# Fitting a minibinder to an Omp19 domain protein

The binder covers a patch of largely nonpolar strands, bordered by loops and a few charged side chains. This surface belongs to an alkaline proteinase inhibitor/outer membrane lipoprotein Omp19 domain-containing protein from Methylobacteriaceae.

Target: MSLAGFVRAAGLALGLAASAAEAGLSDYQGAWLLSGRGCAEVYSSSGKGTAFKTPLDIFAPAFVISGKQLRTPMASCRIRSIRPVGDRQRLVLDCANGVAANDVTVLLATAPNGALRRYYSDQDPTGVDYQRCAK

Starting binder, 70 residues: MTEEQQRRIRRFLEEQYEKVMRQIEEVRAAGDPDEARLRRLVRRAAWLEEMLREVARGEIPSSAFFPPPE

Computed backbone of the complex, before any changes:
């Protein structure tokens, strides 16, 4: 009868739970840009920064996730919730800019090679891929 | 959506639409127009037109916060 066997089982269970939660949030962190566009067109530090270049292109197909904050060229958002919907994550965002405030829903999933896939609705089978320009 | 908020959003979108239309005119007037840039500008104009339709229906367009790709 070994205390080591019991301790190993308990440690693994706790470690897996913590890792899964952090990995889910970690996979979405970063400065993202529609694949096929150049990071240096949109992001500071020759495309390696997380700040948008000046002058700002409000139409850039880009967003930055940092902690619970999501920034687009047009808005600053707080991620209020993230919930699984099939193989995707539904994010509800509290967004505001100088003109208005509203709730926004975004559907995301991780994709191969460190890309992020955005879907426009539950019925969108394809989505579009975003590259990570910076961590 | 309040009437004041609707007026503010509409004004903002109309200003952006005018800017995009001027940029389209500039690209077309160039001696060797950049076709990729022109296509992007035309898509932005269409996007703004759709947002203006949403505002006219009393809706706050979600695209004003999280733009669609392209």
């Amino acid at each position: 009868m070994s205390l080591a066997g019991f301790v190993r089982a308990a440690g693994l269970a706790l470690g897996l739970a913590a890792s899964a939660a952090e990995a889910g949030l970690s996979d979405y962190q970063g400065a993202w840009l529609l694949s096929g566009r150049g990071c240096a067109e949109v992001y500071s530090s020759s495309g390696k920064g997380t700040a948008f270049k000046t002058p700002l292109d409000i139409f850039a197909p880009a967003f930055v996730i940092s902690g619970k904050q999501l920034r687009t060229p047009m808005a600053s958002c707080r991620i209020r919730s993230i919930r699984p919907v099939g193989d995707r994550q539904r994010l509800v965002l509290d967004c505001a800019n100088g003109v208005a405030a509203n709730d926004v829903t975004v559907l995301l999933a991780t994709a191969p090679n460190g890309a992020l896939r955005r879907y426009y609705s539950d019925q969108d089978p394809t989505g579009v891929d975003y590259q990570r320009c910076a961590k | 959506m309040t009437e004041e908020q609707q007026r503010r959003i509409r004004r903002f979108l109309e200003e952006q639409y005018e800017k995009v239309m001027r940029q389209i005119e500039e690209v077309r007037a160039a001696g060797d127009p950049d076709e990729a840039r022109l296509r992007r500008l035309v898509r932005r104009a269409a996007w703004l037109e759709e947002m203006l339709r949403e505002v006219a229906r009393g809706e706050i367009p979600s695209s004003a916060f999280f733009p669609p790709p392209e």

All structures and binding effects here are model predictions, and experiments might disagree. Every change is in the binder, and each mutant is made from and compared with the template, the best design so far.

## Mutant 1

Problem. Binder R44 forms a salt bridge with target D57 and rests on F59; binder E70 grazes target L34 and P61. Does R44K+E70Y push affinity up or down?

Solution. Down, the model predicts. No reliable pose emerges. Lysine keeps the charge but may replace arginine's flat group poorly; tyrosine could equally be responsible.

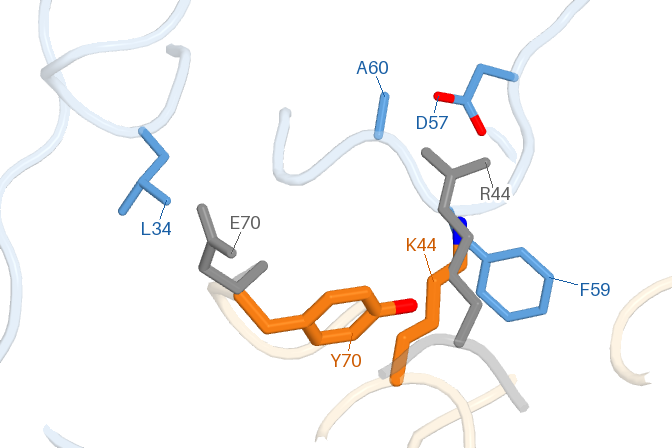
R44K+E70Y near target L34, D57 and F59, with old side chains gray, new ones orange and target residues blue. The close-ups each come from a single predicted structure, whose polar contacts are dashed; the text goes by what most predictions agree on, which may be fewer bonds.

## Mutant 2

Problem. Binder Q5 brushes target A100 and A101, while F65 nestles among target A75, C95, A96, V104 and their neighbours. Characterise the effect of Q5H+F65Y.

Solution. Unfavourable: predicted binding suffers. The pose is uncertain, but tyrosine's hydroxyl may be unwelcome in this mostly nonpolar pocket.

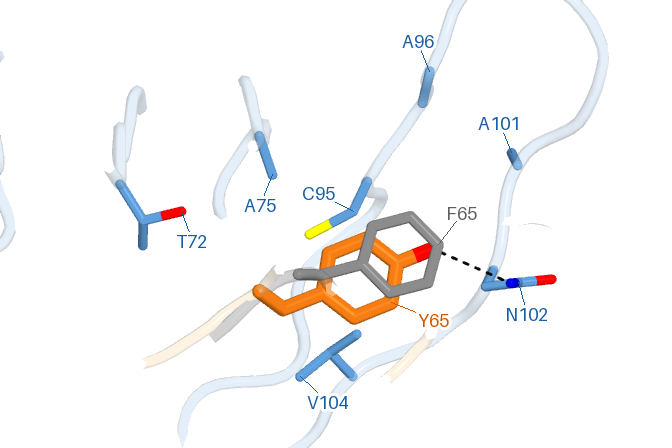
F65Y beside target A75, C95 and V104.

## Mutant 3

Problem. Binder W47 lies against target F59, and F66 fills a pocket of target F63, L70, T72, L93, V106 and R118. What happens to binding with W47Y+F66Y?

Solution. Predicted binding decreases, with no dependable placement. A buried hydroxyl at 66 or a smaller ring at 47 could explain it.

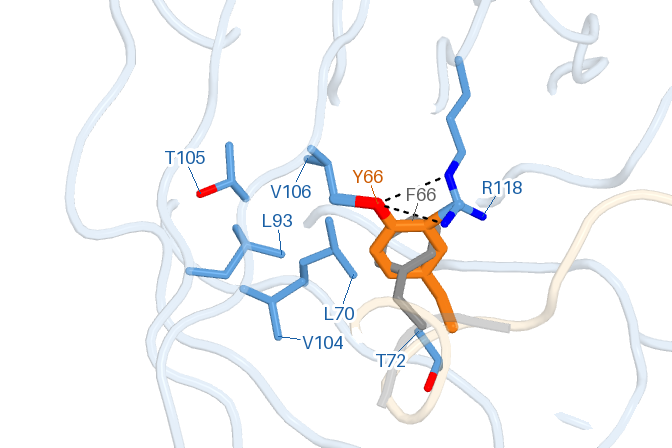
F66Y beside target L70, L93 and V106.

## Mutant 4

Problem. Binder F12 touches target M74 and V99, and F66 occupies its pocket. Is F12I+F66V a favourable change?

Solution. No, it is predicted to be unfavourable. The model cannot settle on a pose; both smaller side chains may leave gaps.

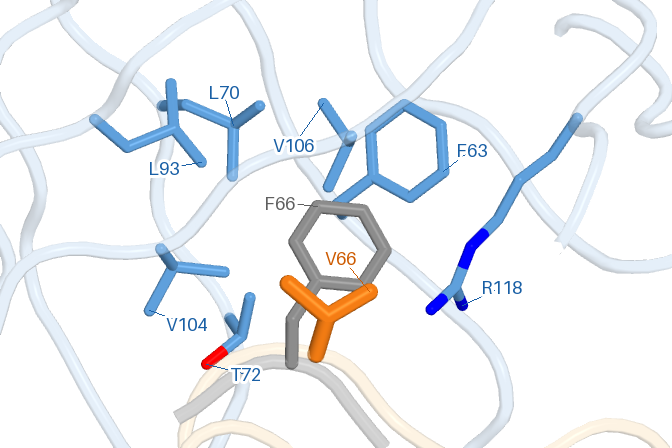
F66V beside target F63, L70 and L93.

## Mutant 5

Problem. Binder I60 leans on target N102, and F66 sits by target L93. Would one anticipate I60S+F66Y binding less well than the template?

Solution. Yes, weaker binding is predicted, and the pose is unresolved. Tyrosine at 66 is again suspect, though serine also removes nonpolar surface.

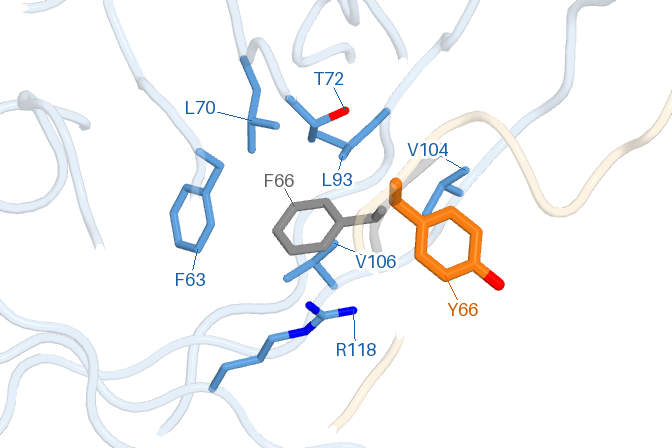
F66Y beside target F63, T72 and V106.

## Mutant 6

Problem. Binder F12 covers target M74 and V99, and P67's backbone hydrogen-bonds to target R118. Does F12E+P67V raise or lower affinity?

Solution. It lowers predicted affinity. No trustworthy pose results. Glutamate puts charge against nonpolar partners, and losing proline may loosen the loop.

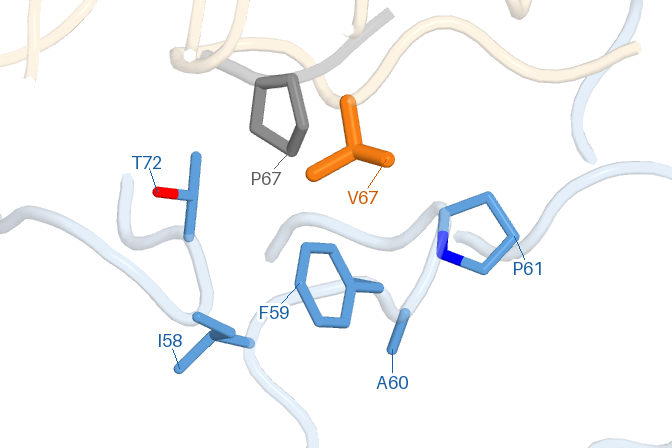
P67V beside target F59, P61 and T72.

## Mutant 7

Problem. Binder F65 and F66 occupy adjoining pockets, around target C95 and L93 respectively. Characterise F65Y+F66W.

Solution. Unfavourable: computed binding suffers. The arrangement is uncertain, but enlarging both rings may crowd the site.

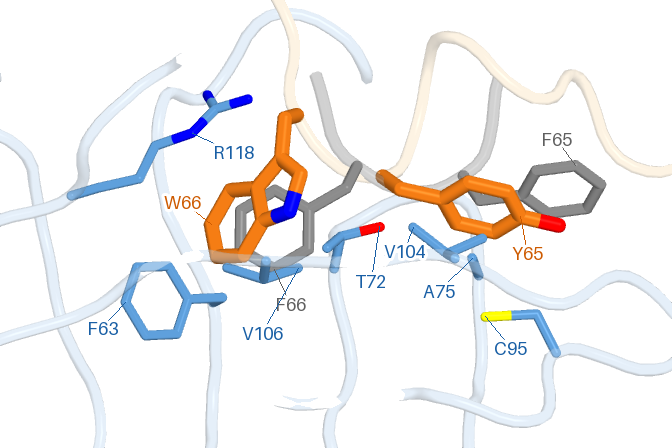
F65Y+F66W beside target F63, C95 and V106.

## Mutant 8

Problem. Binder F12 contacts target M74 and V99; F66 contacts target L70, L93 and V106, among others. What does F12L+F66D do to binding?

Solution. Binding is expected to decrease, and no convincing pose appears. Burying aspartate among nonpolar side chains is probably costly, even near target R118.

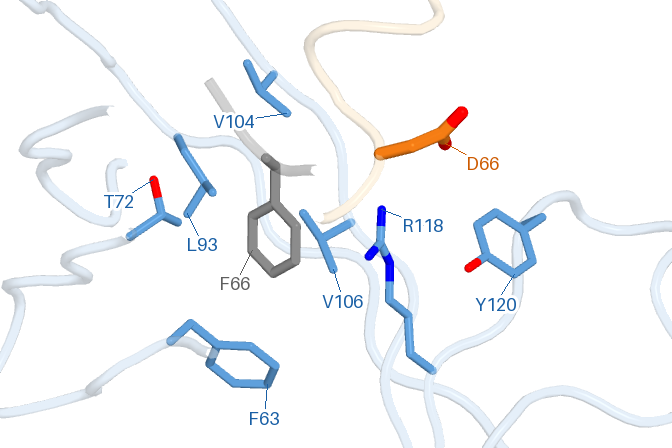
F66D, laid onto the template's pose, beside target F63, L93 and R118.

## Mutant 9

Problem. Binder F12 meets target M74 and V99, while M21 has no steady partner. Is F12W+M21Q favourable?

Solution. Yes, strongly favourable in the prediction, and it becomes the template. W12 touches target I58 and V99; Q21 makes no lasting contact. Binder P67 gains target M74 and E70 gains P61, while V20 leaves F59. The broader ring plausibly bridges target loops, although an indirect contribution from M21Q remains possible.

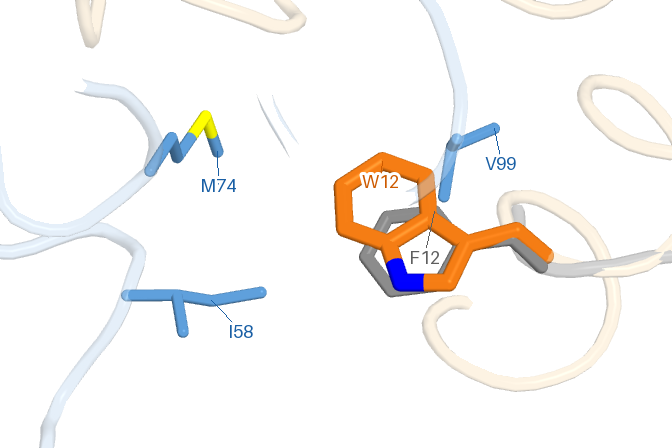
F12W beside target I58, M74 and V99.

## Mutant 10

Problem. Binder L48 rests on target F59. E70 now forms a salt bridge with target R37 and touches P61. Would one expect L48V+E70L to bind less well?

Solution. No, comparable binding is predicted, so the template stays. V48 still reaches target F59, and L70 hydrogen-bonds to R37 through its backbone. The salt bridge seems dispensable here.

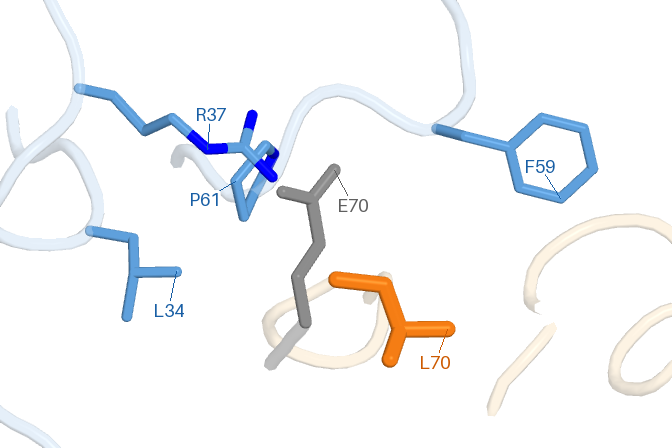
E70L beside target R37 and P61.

## Mutant 11

Problem. Binder Q5 skims target A100 and A101; F65 fills the pocket by target C95. Does Q5D+F65M move affinity up or down?

Solution. Far down, by prediction, leaving the pose undetermined. Flexible methionine may be a poor substitute for a flat ring, though the new charge at 5 could contribute.

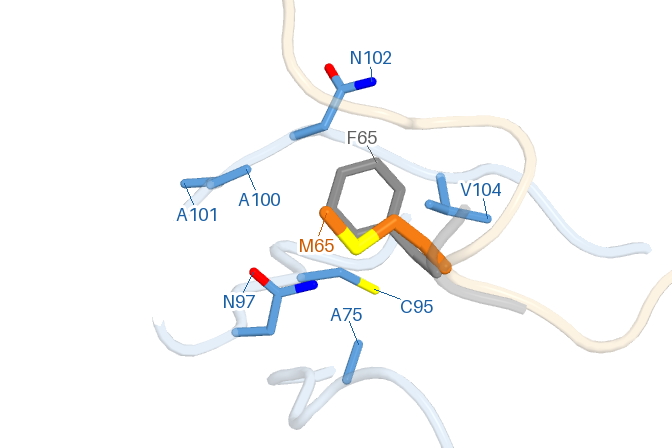
F65M beside target A75, C95 and V104.

## Mutant 12

Problem. Binder L48 contacts target F59, and P68 lightly touches target P61 and R118. Characterise L48I+P68S.

Solution. Unfavourable: modelled binding suffers. I48 keeps target F59 and S68 additionally grazes Y120, but binder E70 loses target P61. Since valine was tolerated at 48, lost proline rigidity seems the likelier cause.

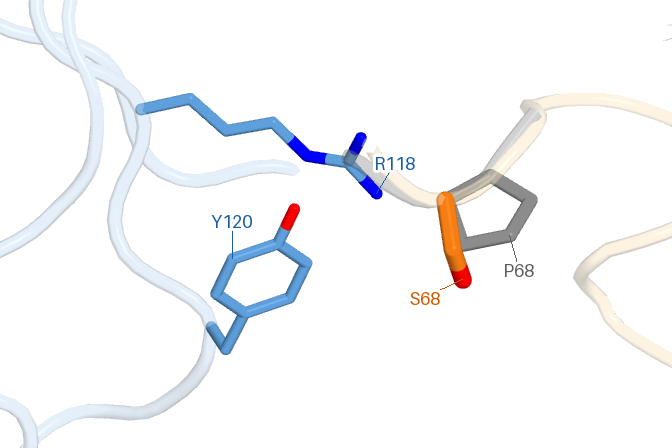
P68S beside target R118 and Y120.

## Mutant 13

Problem. Binder R8 grazes target V99. P67 lies against target F59, T72, P73 and M74 and hydrogen-bonds to R118. What happens with R8G+P67L?

Solution. Predicted binding decreases sharply. The pose shifts: L67 moves to target V104, V106 and R118, and binder F66 replaces F65 in bonding to target T72. Binder I60 and A64 lose target N102 and N97. Proline probably keeps the loop in register; glycine may also weaken the first helix.

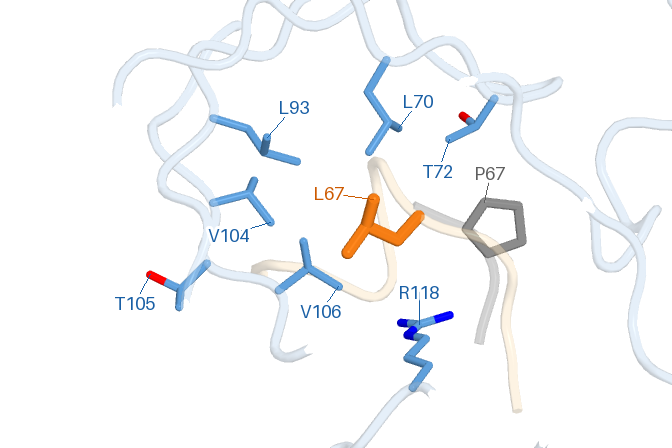
P67L beside target V104, V106 and R118.

## Mutant 14

Problem. Binder D32 has no steady partner, and F66 fills the pocket by target L93. Is D32A+F66W favourable?

Solution. No, it is computed to be unfavourable. A32 stays off the interface. W66 keeps the pocket contacts and adds a backbone hydrogen bond to target R118. Binder W12 gains target M74 and P68 gains Y120, while E70 loses P61. These contacts do not explain the decline; the larger ring may fit with strain.

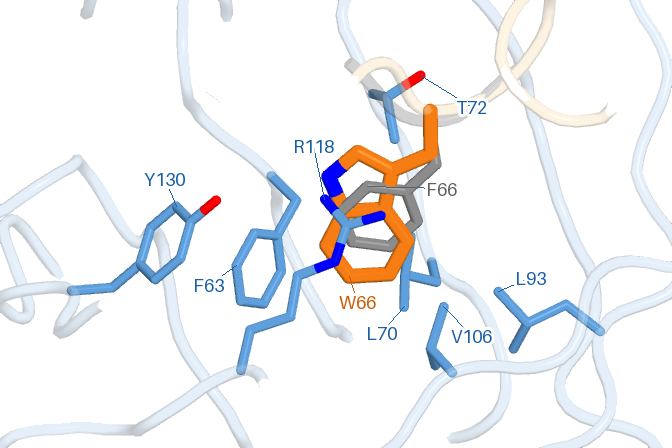
F66W beside target F63, L93 and R118.

## Mutant 15

Problem. Binder Q5 brushes target A100 and A101, and E70 pairs with target R37. Would one anticipate weaker binding from Q5N+E70K?

Solution. Yes, much weaker binding is predicted. N5 loses contact and K70 only skims target L34. Binder A64 loses target N97 and P67 loses M74, though R8 settles on V99. Since leucine was tolerated at 70, repulsion from target R37 is a likelier explanation than the missing salt bridge.

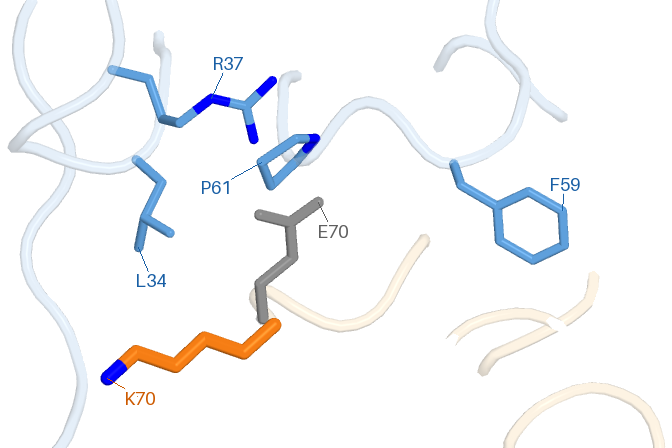
E70K beside target L34 and R37.

## Mutant 16

Problem. Binder T2 has no steady partner; A64's backbone hydrogen-bonds to target N97. Does T2S+A64L push affinity up or down?

Solution. Up, the model predicts, and this becomes the template. S2 stays off the interface, L64 keeps the bond, and binder W12 gains target M74. Leucine may help seat the neighbouring side chains, but neither change is tested alone.

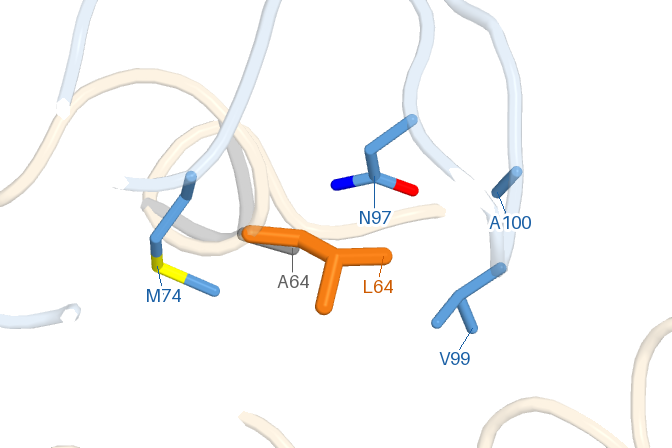
A64L beside target M74, N97 and V99.

## Mutant 17

Problem. Binder A36 makes no lasting contact, and S63 just reaches target M74. Characterise A36E+S63E.

Solution. Neutral: predicted binding is essentially unaltered, and the template stays. Contacts at both positions are unchanged, so the glutamates probably face solvent.

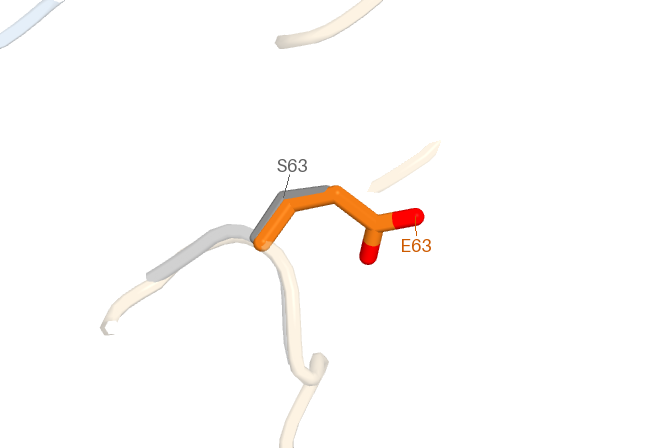
S63E, with no target residue close enough to draw.

## Mutant 18

Problem. Binder E54 has no steady partner, and S63 grazes target M74. What happens to binding with E54R+S63E?

Solution. Predicted binding stays put, as does the template. Neither new side chain gains a partner. Small shifts elsewhere, such as binder W47 replacing W12 on target M74, apparently cancel out.

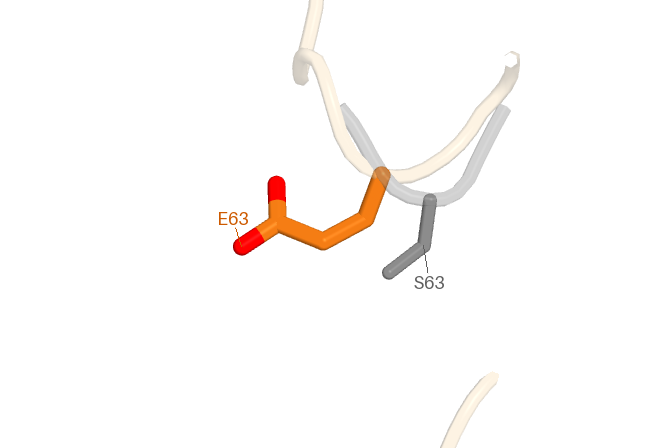
S63E, with no target residue within drawing range.

## Mutant 19

Problem. Binder I9 rests on target V99 and A100, while P68 brushes target P61 and R118. Is I9L+P68D favourable?

Solution. No, the prediction is unfavourable. D68 forms a salt bridge with target R118 and binder L64 gains V99, but L9 loses A100. The new ion pair may not repay the lost packing or proline rigidity.

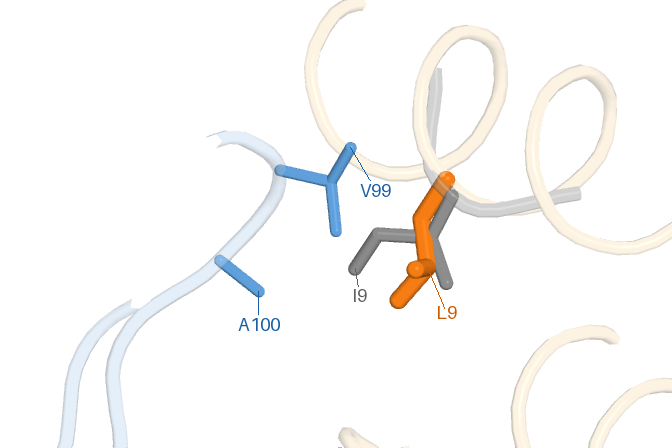
I9L beside target V99 and A100.

## What this target wants

The best design is mutant 16, carrying T2S+F12W+M21Q+A64L. Its predicted binding is far better than the start's, and its interface is modelled with confidence.

Final binder: MSEEQQRRIRRWLEEQYEKVQRQIEEVRAAGDPDEARLRRLVRRAAWLEEMLREVARGEIPSSLFFPPPE

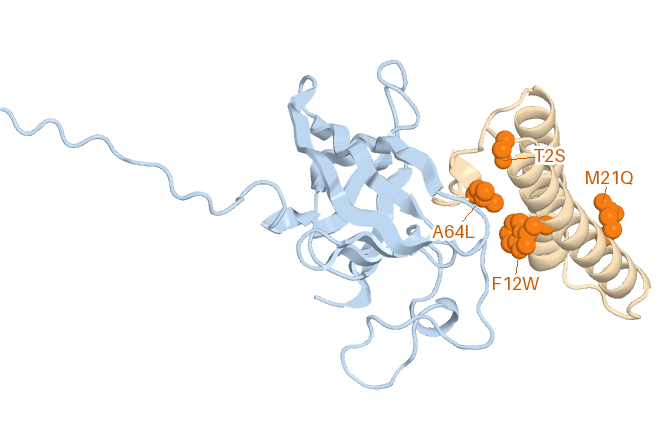
The final complex, with the target pale blue, the binder pale orange and side chains that differ from the start as orange spheres.

Because changes come in pairs, preferences at single positions are inferences. The predictions favour phenylalanine at binder 65 and 66, filling the target's adjoining pockets, followed by prolines at 67 and 68 that probably hold the loop's shape. Binder backbone hydrogen bonds from 60, 64, 65 and 67 to target N102, N97, T72 and R118 secure that loop, with leucine favoured at 64.

On the helices, the predictions favour tryptophan at 12 against target I58, M74 and V99, isoleucine at 9, arginine at 44 facing target D57, and an aliphatic side chain at 48 on target F59. Binder 70 accepts glutamate or leucine, while 36, 54 and 63 tolerate charge. They disfavour resized or polar replacements for the paired phenylalanines, loss of proline at 67 or 68, and positive charge at 70 beside target R37.